Side-chain changes in a minibinder against the chemotaxis protein CheX

A single tyrosine, set among strands and loops beside a short acidic patch of helix, was the only aromatic residue at the site studied on CheX from Zetaproteobacteria. All binding outcomes here were judged from predicted structures, and nothing was measured.

Target sequence: MHFNEEDVNRIVTDIWTTILDLEIEQVQDVVALPPGQRSMVGCIQIAGEWQGAVTLFCPDSLVRKSAASMFGMSEDEVSEEEMQDTLGELTNMTAGNINTLLPQGCTISLPSVAEGIDYKITIPGGRITTQLGFMCEGEPMIAAIMERV

Starting 64-residue binder: LKVTIYFGENKDFPQTLDLKGPNPRVKIDQYKEGDKKVAIVTVTDRKTGEVLQKEKLVDDEVIR

Predicted starting complex, target first:
């Protein structure tokens, strides 16, 4: 075991508070996003002695708020490209911090970003081994770590 | 990467696609054509914007 839920919670909450200056807290019960609501997933694969993926699952509205904060603009001005870049970068920061806890020689990919309704993103042979729910600015989000078994 | 489409809250017959490219941008649009649920999955290269994959998935629960 290279990291636990406390490590993931600390990493995610530190990024949201220090980079975005947004309110965030872990919640005991993972809050499912409403069915049919558009949402985005950022995904970074990790390769090496430990193999898996780090994913962030956020409603489009939360990604828009995050992008507005990151770029210093109003939410109405945020483009789709800026939303994709923002979630990609937040996922990259999260995965980079998790990577510091892994065996030496593990590398992270560039981020992949998906957007849509009623879908899931996985890696081949991956299983979710750590999943935390958060409430950020009144909206739910999920961080999930997949491990290739 | 793989994407799994659930066609709303009825999860009886999800469909899974393997996604092309190392770091794609993926767009999943769902709608109805008559009494069928349809998903369009569009995969683009993040760097170039090239469309790598475009798939139409159809779910007709009556037929299954």
């Amino acid at each position: 075991m290279h990291f636990n839920e406390e490590d993931v919670n600390r990493i995610v909450t530190d990024i949201w508070t220090t980079i975005l200056d947004l309110e965030i807290e872990q919640v005991q019960d993972v809050v499912a996003l409403p069915p049919g609501q558009r949402s985005m997933v950022g995904c970074i694969q990790i390769a090496g002695e430990w193999q898996g993926a780090v994913t962030l699952f956020c409603p489009d509205s939360l990604v828009r708020k995050s992008a507005a904060s990151m770029f210093g603009m109003s939410e109405d001005e945020v483009s789709e490209e800026e939303m994709q870049d923002t979630l990609g970068e937040l996922t990259n920061m999260t995965a980079g911090n998790i990577n510091t806890l892994l065996p030496q020689g593990c590398t992270i990919s560039l981020p992949s970003v998906a957007e849509g309704i009623d879908y899931k993103i996985t890696i081949p042979g991956g299983r979710i081994t750590t999943q935390l729910g958060f409430m950020c600015e009144g909206e739910p989000m999920i961080a999930a770590i997949m491990e290739r078994v | 990467l793989k994407v799994t489409i659930y066609f709303g809250e009825n999860k009886d017959f999800p469909q899974t696609l393997d996604l092309k490219g190392p770091n794609p941008r993926v767009k999943i649009d769902q709608y109805k054509e008559g009494d069928k649920k349809v998903a369009i999955v569009t995969v683009t290269d993040r760097k170039t914007g090239e469309v790598l994959q475009k798939e139409k998935l159809v779910d007709d629960e009556v037929i299954r």

The binder's first strand paired with target residues 118 to 122, and its third with target residues 113 to 115. Each round altered the parent sequence, meaning the best design so far. Changed residues are always the binder's.

Round 1 introduced I5->L + G8->A + I28->L. I5 had grazed target D118 and Y119, G8 had hydrogen-bonded to target D118, and I28 had paired with target E115 and rested on Y119. The variant lost predicted affinity and could not be placed reliably. Two strand residues had lost their beta branching, which may have weakened the sheet.

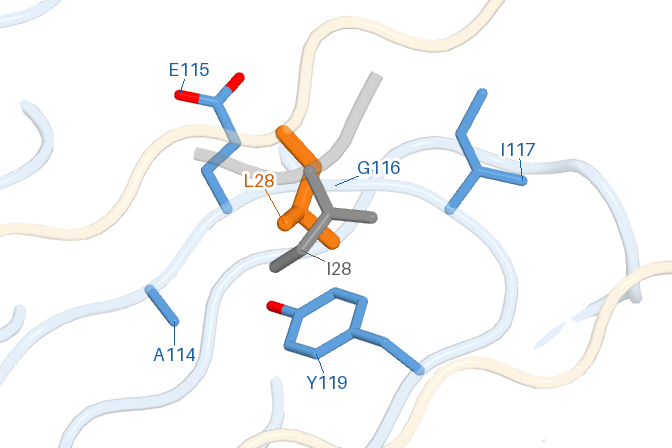
I28->L near target E115 and Y119, with the old side chain gray, the new one orange and target residues blue. These views use one predicted model apiece and draw its polar contacts as dashes; the text follows the consensus of the predictions, so the two can differ.

Round 2 made Y6->L + G8->V + K27->L. Y6 had lain along target D118 to K120, G8 had bonded to target D118, and K27 had formed a salt bridge with target E80. The variant showed much poorer predicted binding. Its position was uncertain, and loss of the broad tyrosine surface was one possible cause.

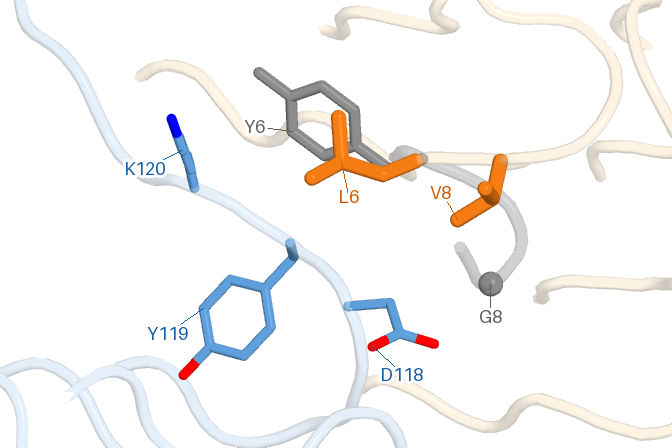
Y6->L + G8->V overlaid on the parent's pose, beside target D118, Y119 and K120.

Round 3 tested G8->D, at the glycine whose backbone bonded to target D118. The variant was predicted to associate about as readily as the parent sequence, which was retained. The aspartate made no lasting contact, suggesting that this bond contributed little.

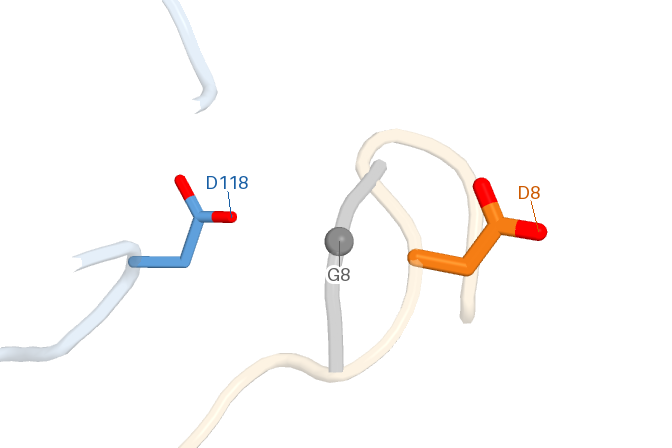
G8->D beside target D118.

Round 4 combined L1->F + K2->V + L19->Y. L1 had contacted target C43, Q45 and I121, K2 had paired with target T122 and touched P124, and L19 had brushed target I121. The variant was predicted to bind less favorably, with no dependable placement. The two added rings may have been too bulky.

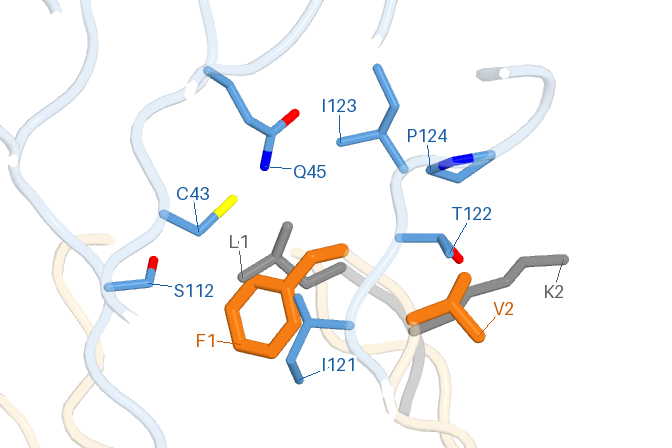
L1->F + K2->V near target C43, Q45 and I121 to P124.

Round 5 applied V3->N + I5->F + P24->R. V3 had rested against target Y119 and I121, I5 had grazed target D118 and Y119, and P24 had paired with target V113. A steep decline in predicted binding followed. No reliable complex emerged, although a polar asparagine would plausibly suit that hydrophobic patch poorly.

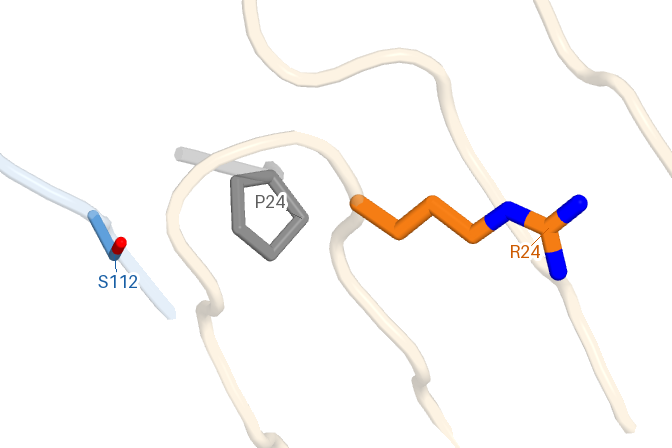
P24->R overlaid on the parent's pose, beside target S112.

Round 6 introduced R25->F. The arginine had hydrogen-bonded to target Q84 and formed a salt bridge with target D85. The variant gained predicted affinity and became the parent sequence. The ring lay against target Q84, V113 and E115, and covering their nonpolar atoms probably outweighed an exposed salt bridge. Binder R46 still engaged target D85 and gained a bond to the target P111 backbone, while binder N23 lost its bond to target L110.

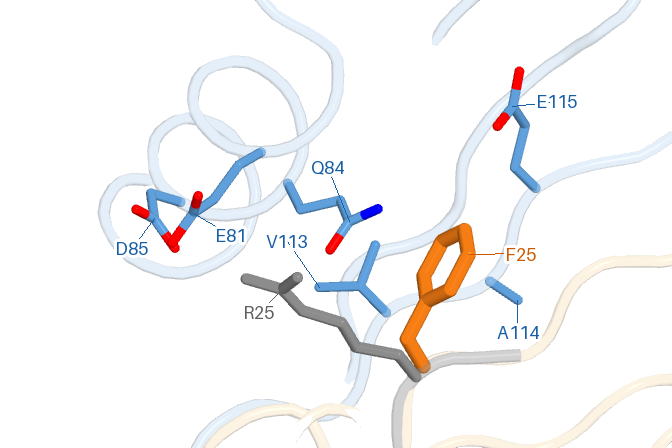
R25->F among target Q84, D85, V113 and E115.

Round 7 made Y6->F + Q30->N + R46->N. Y6 had contacted target D118 and K120, Q30 had bonded to the target I117 backbone, and R46 had engaged target D85, P111 and V113. Predicted binding was far poorer, and the placement was unreliable. The shorter asparagines may have failed to reach their partners, and the charge facing D85 was gone.

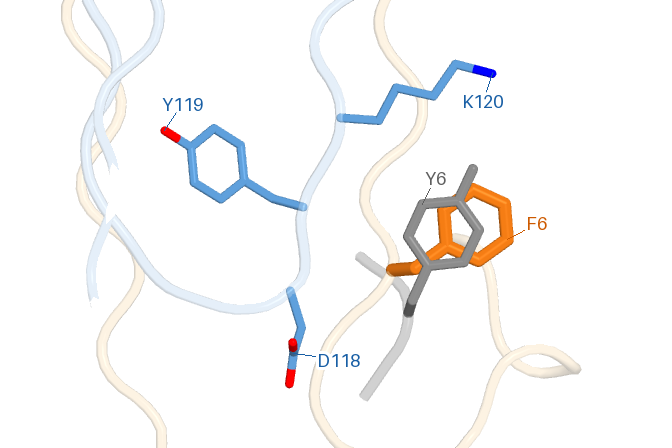
Y6->F overlaid on the parent's pose, beside target D118 to K120.

Round 8 tested L1->V + Y6->I + F7->G. L1 had contacted target C43, Q45 and I121, Y6 had met target D118 and K120, and F7 had skimmed target D118. The variant was predicted to associate far less readily and had no settled position. Three smaller side chains, one a flexible glycine, may have undermined the first strand.

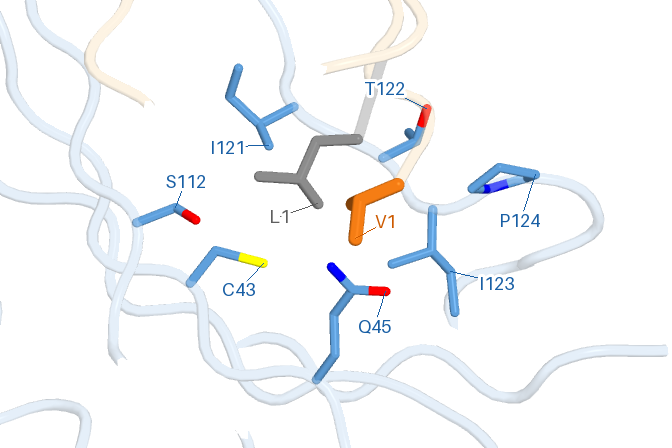
L1->V overlaid on the parent's pose, near target C43, Q45 and I121.

Round 9 combined V3->I + T4->V + I63->V. V3 had rested on target Y119 and I121, T4 had paired with target K120, and I63 had made no lasting contact. The variant was computed to bind more favorably, and it became the parent sequence. The first strand slid by two residues, so that V4 paired with target T122 and binder Y6 with target K120, while binder K2 bonded to target Q45. I3 and binder I5 lay against target I121, V4 touched target I123 and P124, and V63 stayed clear. This register probably matched the hydrophobic surfaces better, though no single change could be credited.

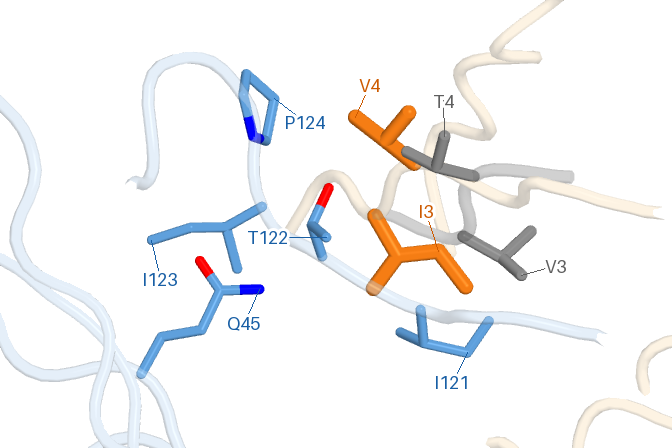
V3->I + T4->V near target I121 to P124, with the old binder overlaid on the new pose.

Round 10 applied L19->Q, at a second-strand leucine that only brushed target S112. Predicted binding declined sharply, leaving no trustworthy placement. So slight a contact did not explain this, and the leucine may instead have supported the binder's own fold.

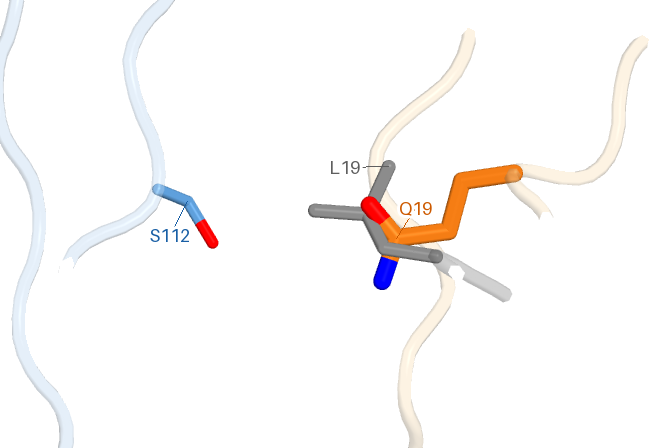
L19->Q near target S112.

Round 11 introduced I5->Y + P22->W + I28->K. I5 had contacted target I121, P22 had grazed target L110, and I28 had paired with target E115 and rested on Y119. The variant lost much of its predicted affinity and could not be positioned reliably. Replacing both isoleucines with larger, more polar residues may have spoiled the hydrophobic contact.

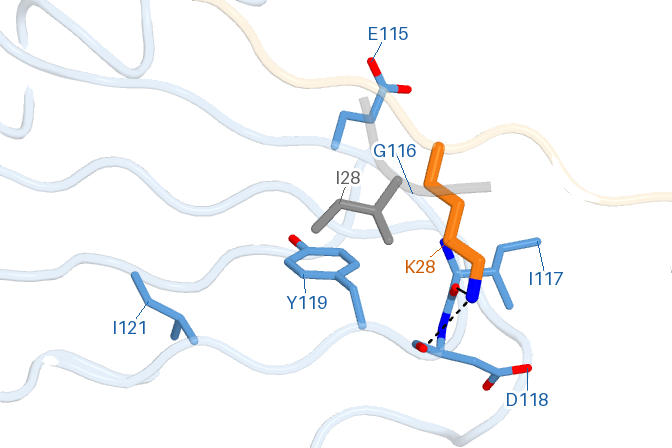
I28->K near target E115, Y119 and I121.

Round 12 made P22->L, at the loop proline that grazed target L110. The variant showed poorer predicted binding. The leucine touched L110 just as lightly, but the first strand slipped back, with binder K2 again pairing with target T122. The local contacts did not explain the slip.

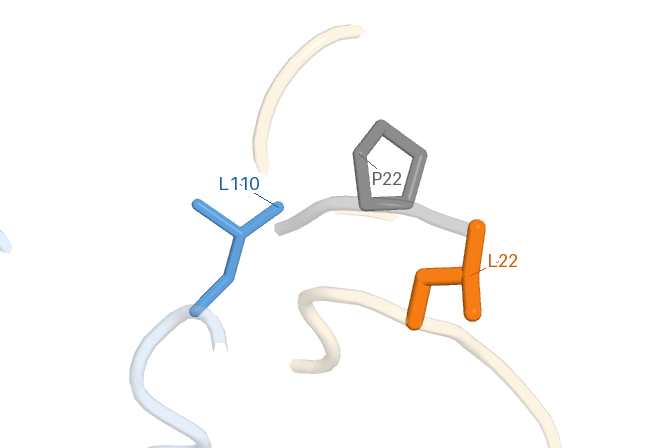
P22->L beside target L110.

Round 13 tested L1->K + I3->M + I5->E. L1 had contacted target Q45 and S109, and both isoleucines had lain against target I121. The variant was predicted to associate less readily. K1 made only glancing contacts, while M3 paired with target T122 and E5 with target K120. The strand had moved by one residue, and neither replacement covered I121, a likely cost.

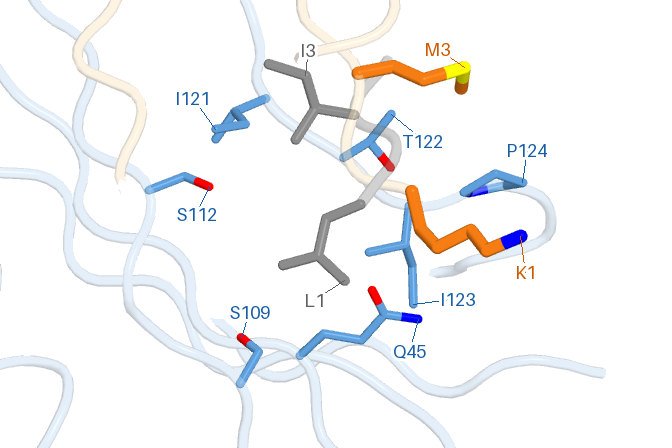
L1->K + I3->M near target Q45 and I121 to P124.

Round 14 combined L1->Y + G8->R + P24->I. L1 had contacted target Q45 and S109, G8 had lacked a stable partner, and P24 had touched target S112 and paired with V113. In the modelled complex, the variant was predicted to bind less favorably. Y1 kept the leucine's partners, R8 skimmed target D118 and Y119, and I24 added a bond to target S112. Binder V4 lost target I123 and binder R46 lost target Q84, but the contacts gave no clear explanation.

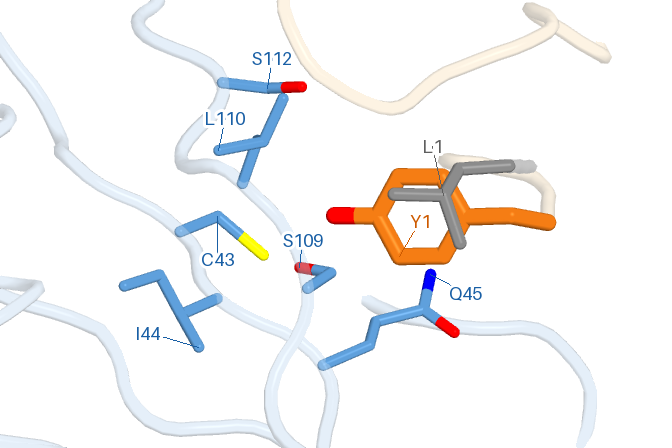
L1->Y near target Q45 and S109.

Round 15 applied K2->H + V4->L + Y6->Q. K2 had engaged target Q45 and P124, V4 target T122 to P124, and Y6 target K120 and T122. The result was a large decline in predicted binding. H2, L4 and Q6 paired with target T122, K120 and D118, respectively, restoring the starting register. Salt bridges to target E80 and R38 appeared but evidently did not compensate.

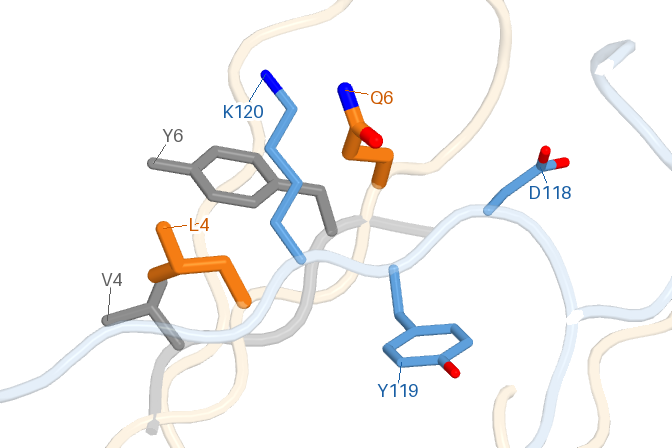
V4->L + Y6->Q near target D118 to K120, with the old binder overlaid on the new pose.

Round 16 introduced K27->L, at a lysine lying close to the like-charged target R38. The variant kept about the same predicted affinity, and the parent sequence was retained. The leucine lay against target E115, but this contact and the removal of repulsion apparently counted for little alone.

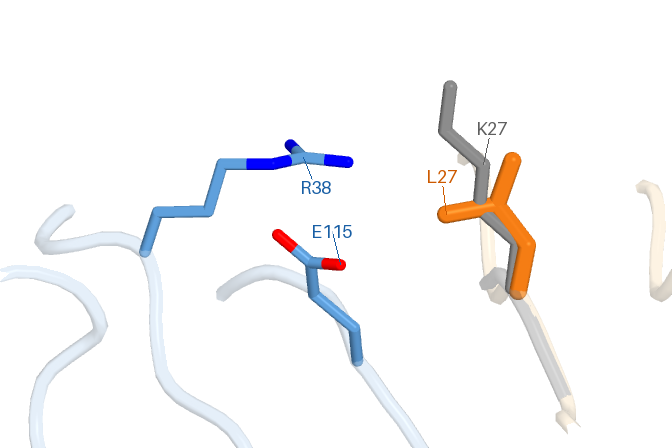
K27->L near target R38 and E115.

Round 17 made K2->A + F25->R + I28->V. K2 had engaged target Q45 and P124, F25 had covered target Q84, V113 and E115, and I28 had met target E115 and Y119. Predicted binding was much poorer. V28 kept the isoleucine's contacts, but R25 touched only Q84, and A2 paired with target T122 as the strand slid back. Losing both the ring and the newer register probably contributed.

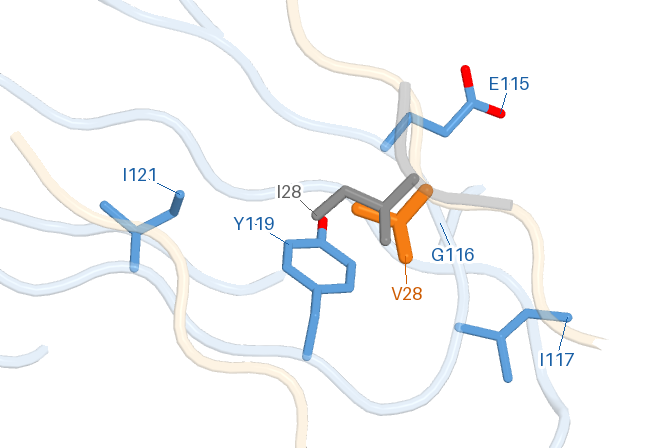
I28->V near target E115 and Y119.

Round 18 tested P14->A + P22->K + K27->L. P14 had made no lasting contact, P22 had grazed target L110, and K27 had lain near target R38. The variant was predicted to associate more readily and became the parent sequence. A14 stayed clear, K22 grazed L110, L27 lay against target E115, and binder G8 paired with target D118. Because K27->L alone had been neutral, the gain probably involved one or both proline replacements, perhaps through backbone adjustment.

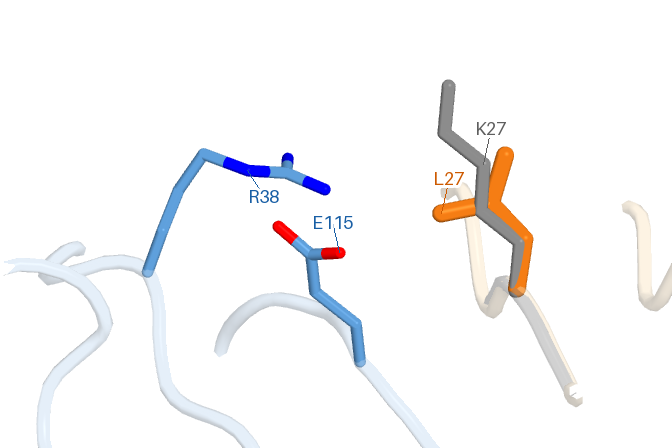
K27->L beside target R38 and E115.

The round 18 design was the best overall, with a confidently modelled interface and far better predicted binding than the start. It carried V3->I + T4->V + P14->A + P22->K + R25->F + K27->L + I63->V.

Final binder: LKIVIYFGENKDFAQTLDLKGKNPFVLIDQYKEGDKKVAIVTVTDRKTGEVLQKEKLVDDEVVR

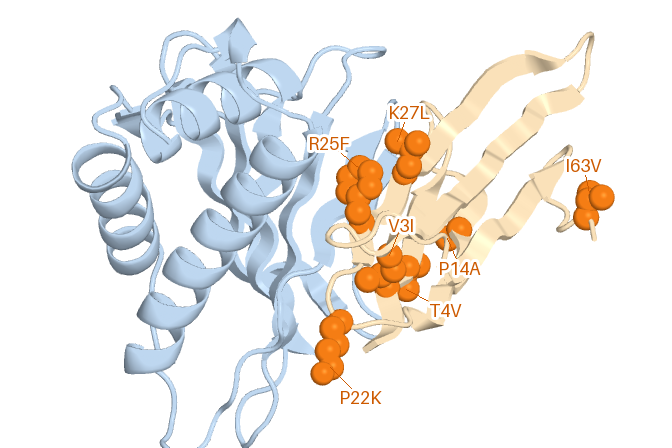
The final complex, with the target pale blue, the binder pale orange and side chains differing from the start as orange spheres.

Overall, the predictions favored two binder strands joined to the target by backbone hydrogen bonds, with binder positions 4, 6 and 8 opposite target T122, K120 and D118, and positions 24, 26 and 28 along target V113 to E115. They favored beta-branched hydrophobic residues at binder positions 3 to 5 against target I121 to P124, and at 28 against target Y119. Phenylalanine at 25, covering target Q84, V113 and E115, was the only predicted gain traced to one change. On less direct evidence, the binder was best left with tyrosine at 6, glutamine at 30 and arginine at 46, facing target K120, I117 and D85, respectively. The predictions argued against a polar replacement for binder L19, polar or bulky residues facing target I121, and changes that pulled the first strand out of register, even when salt bridges were gained.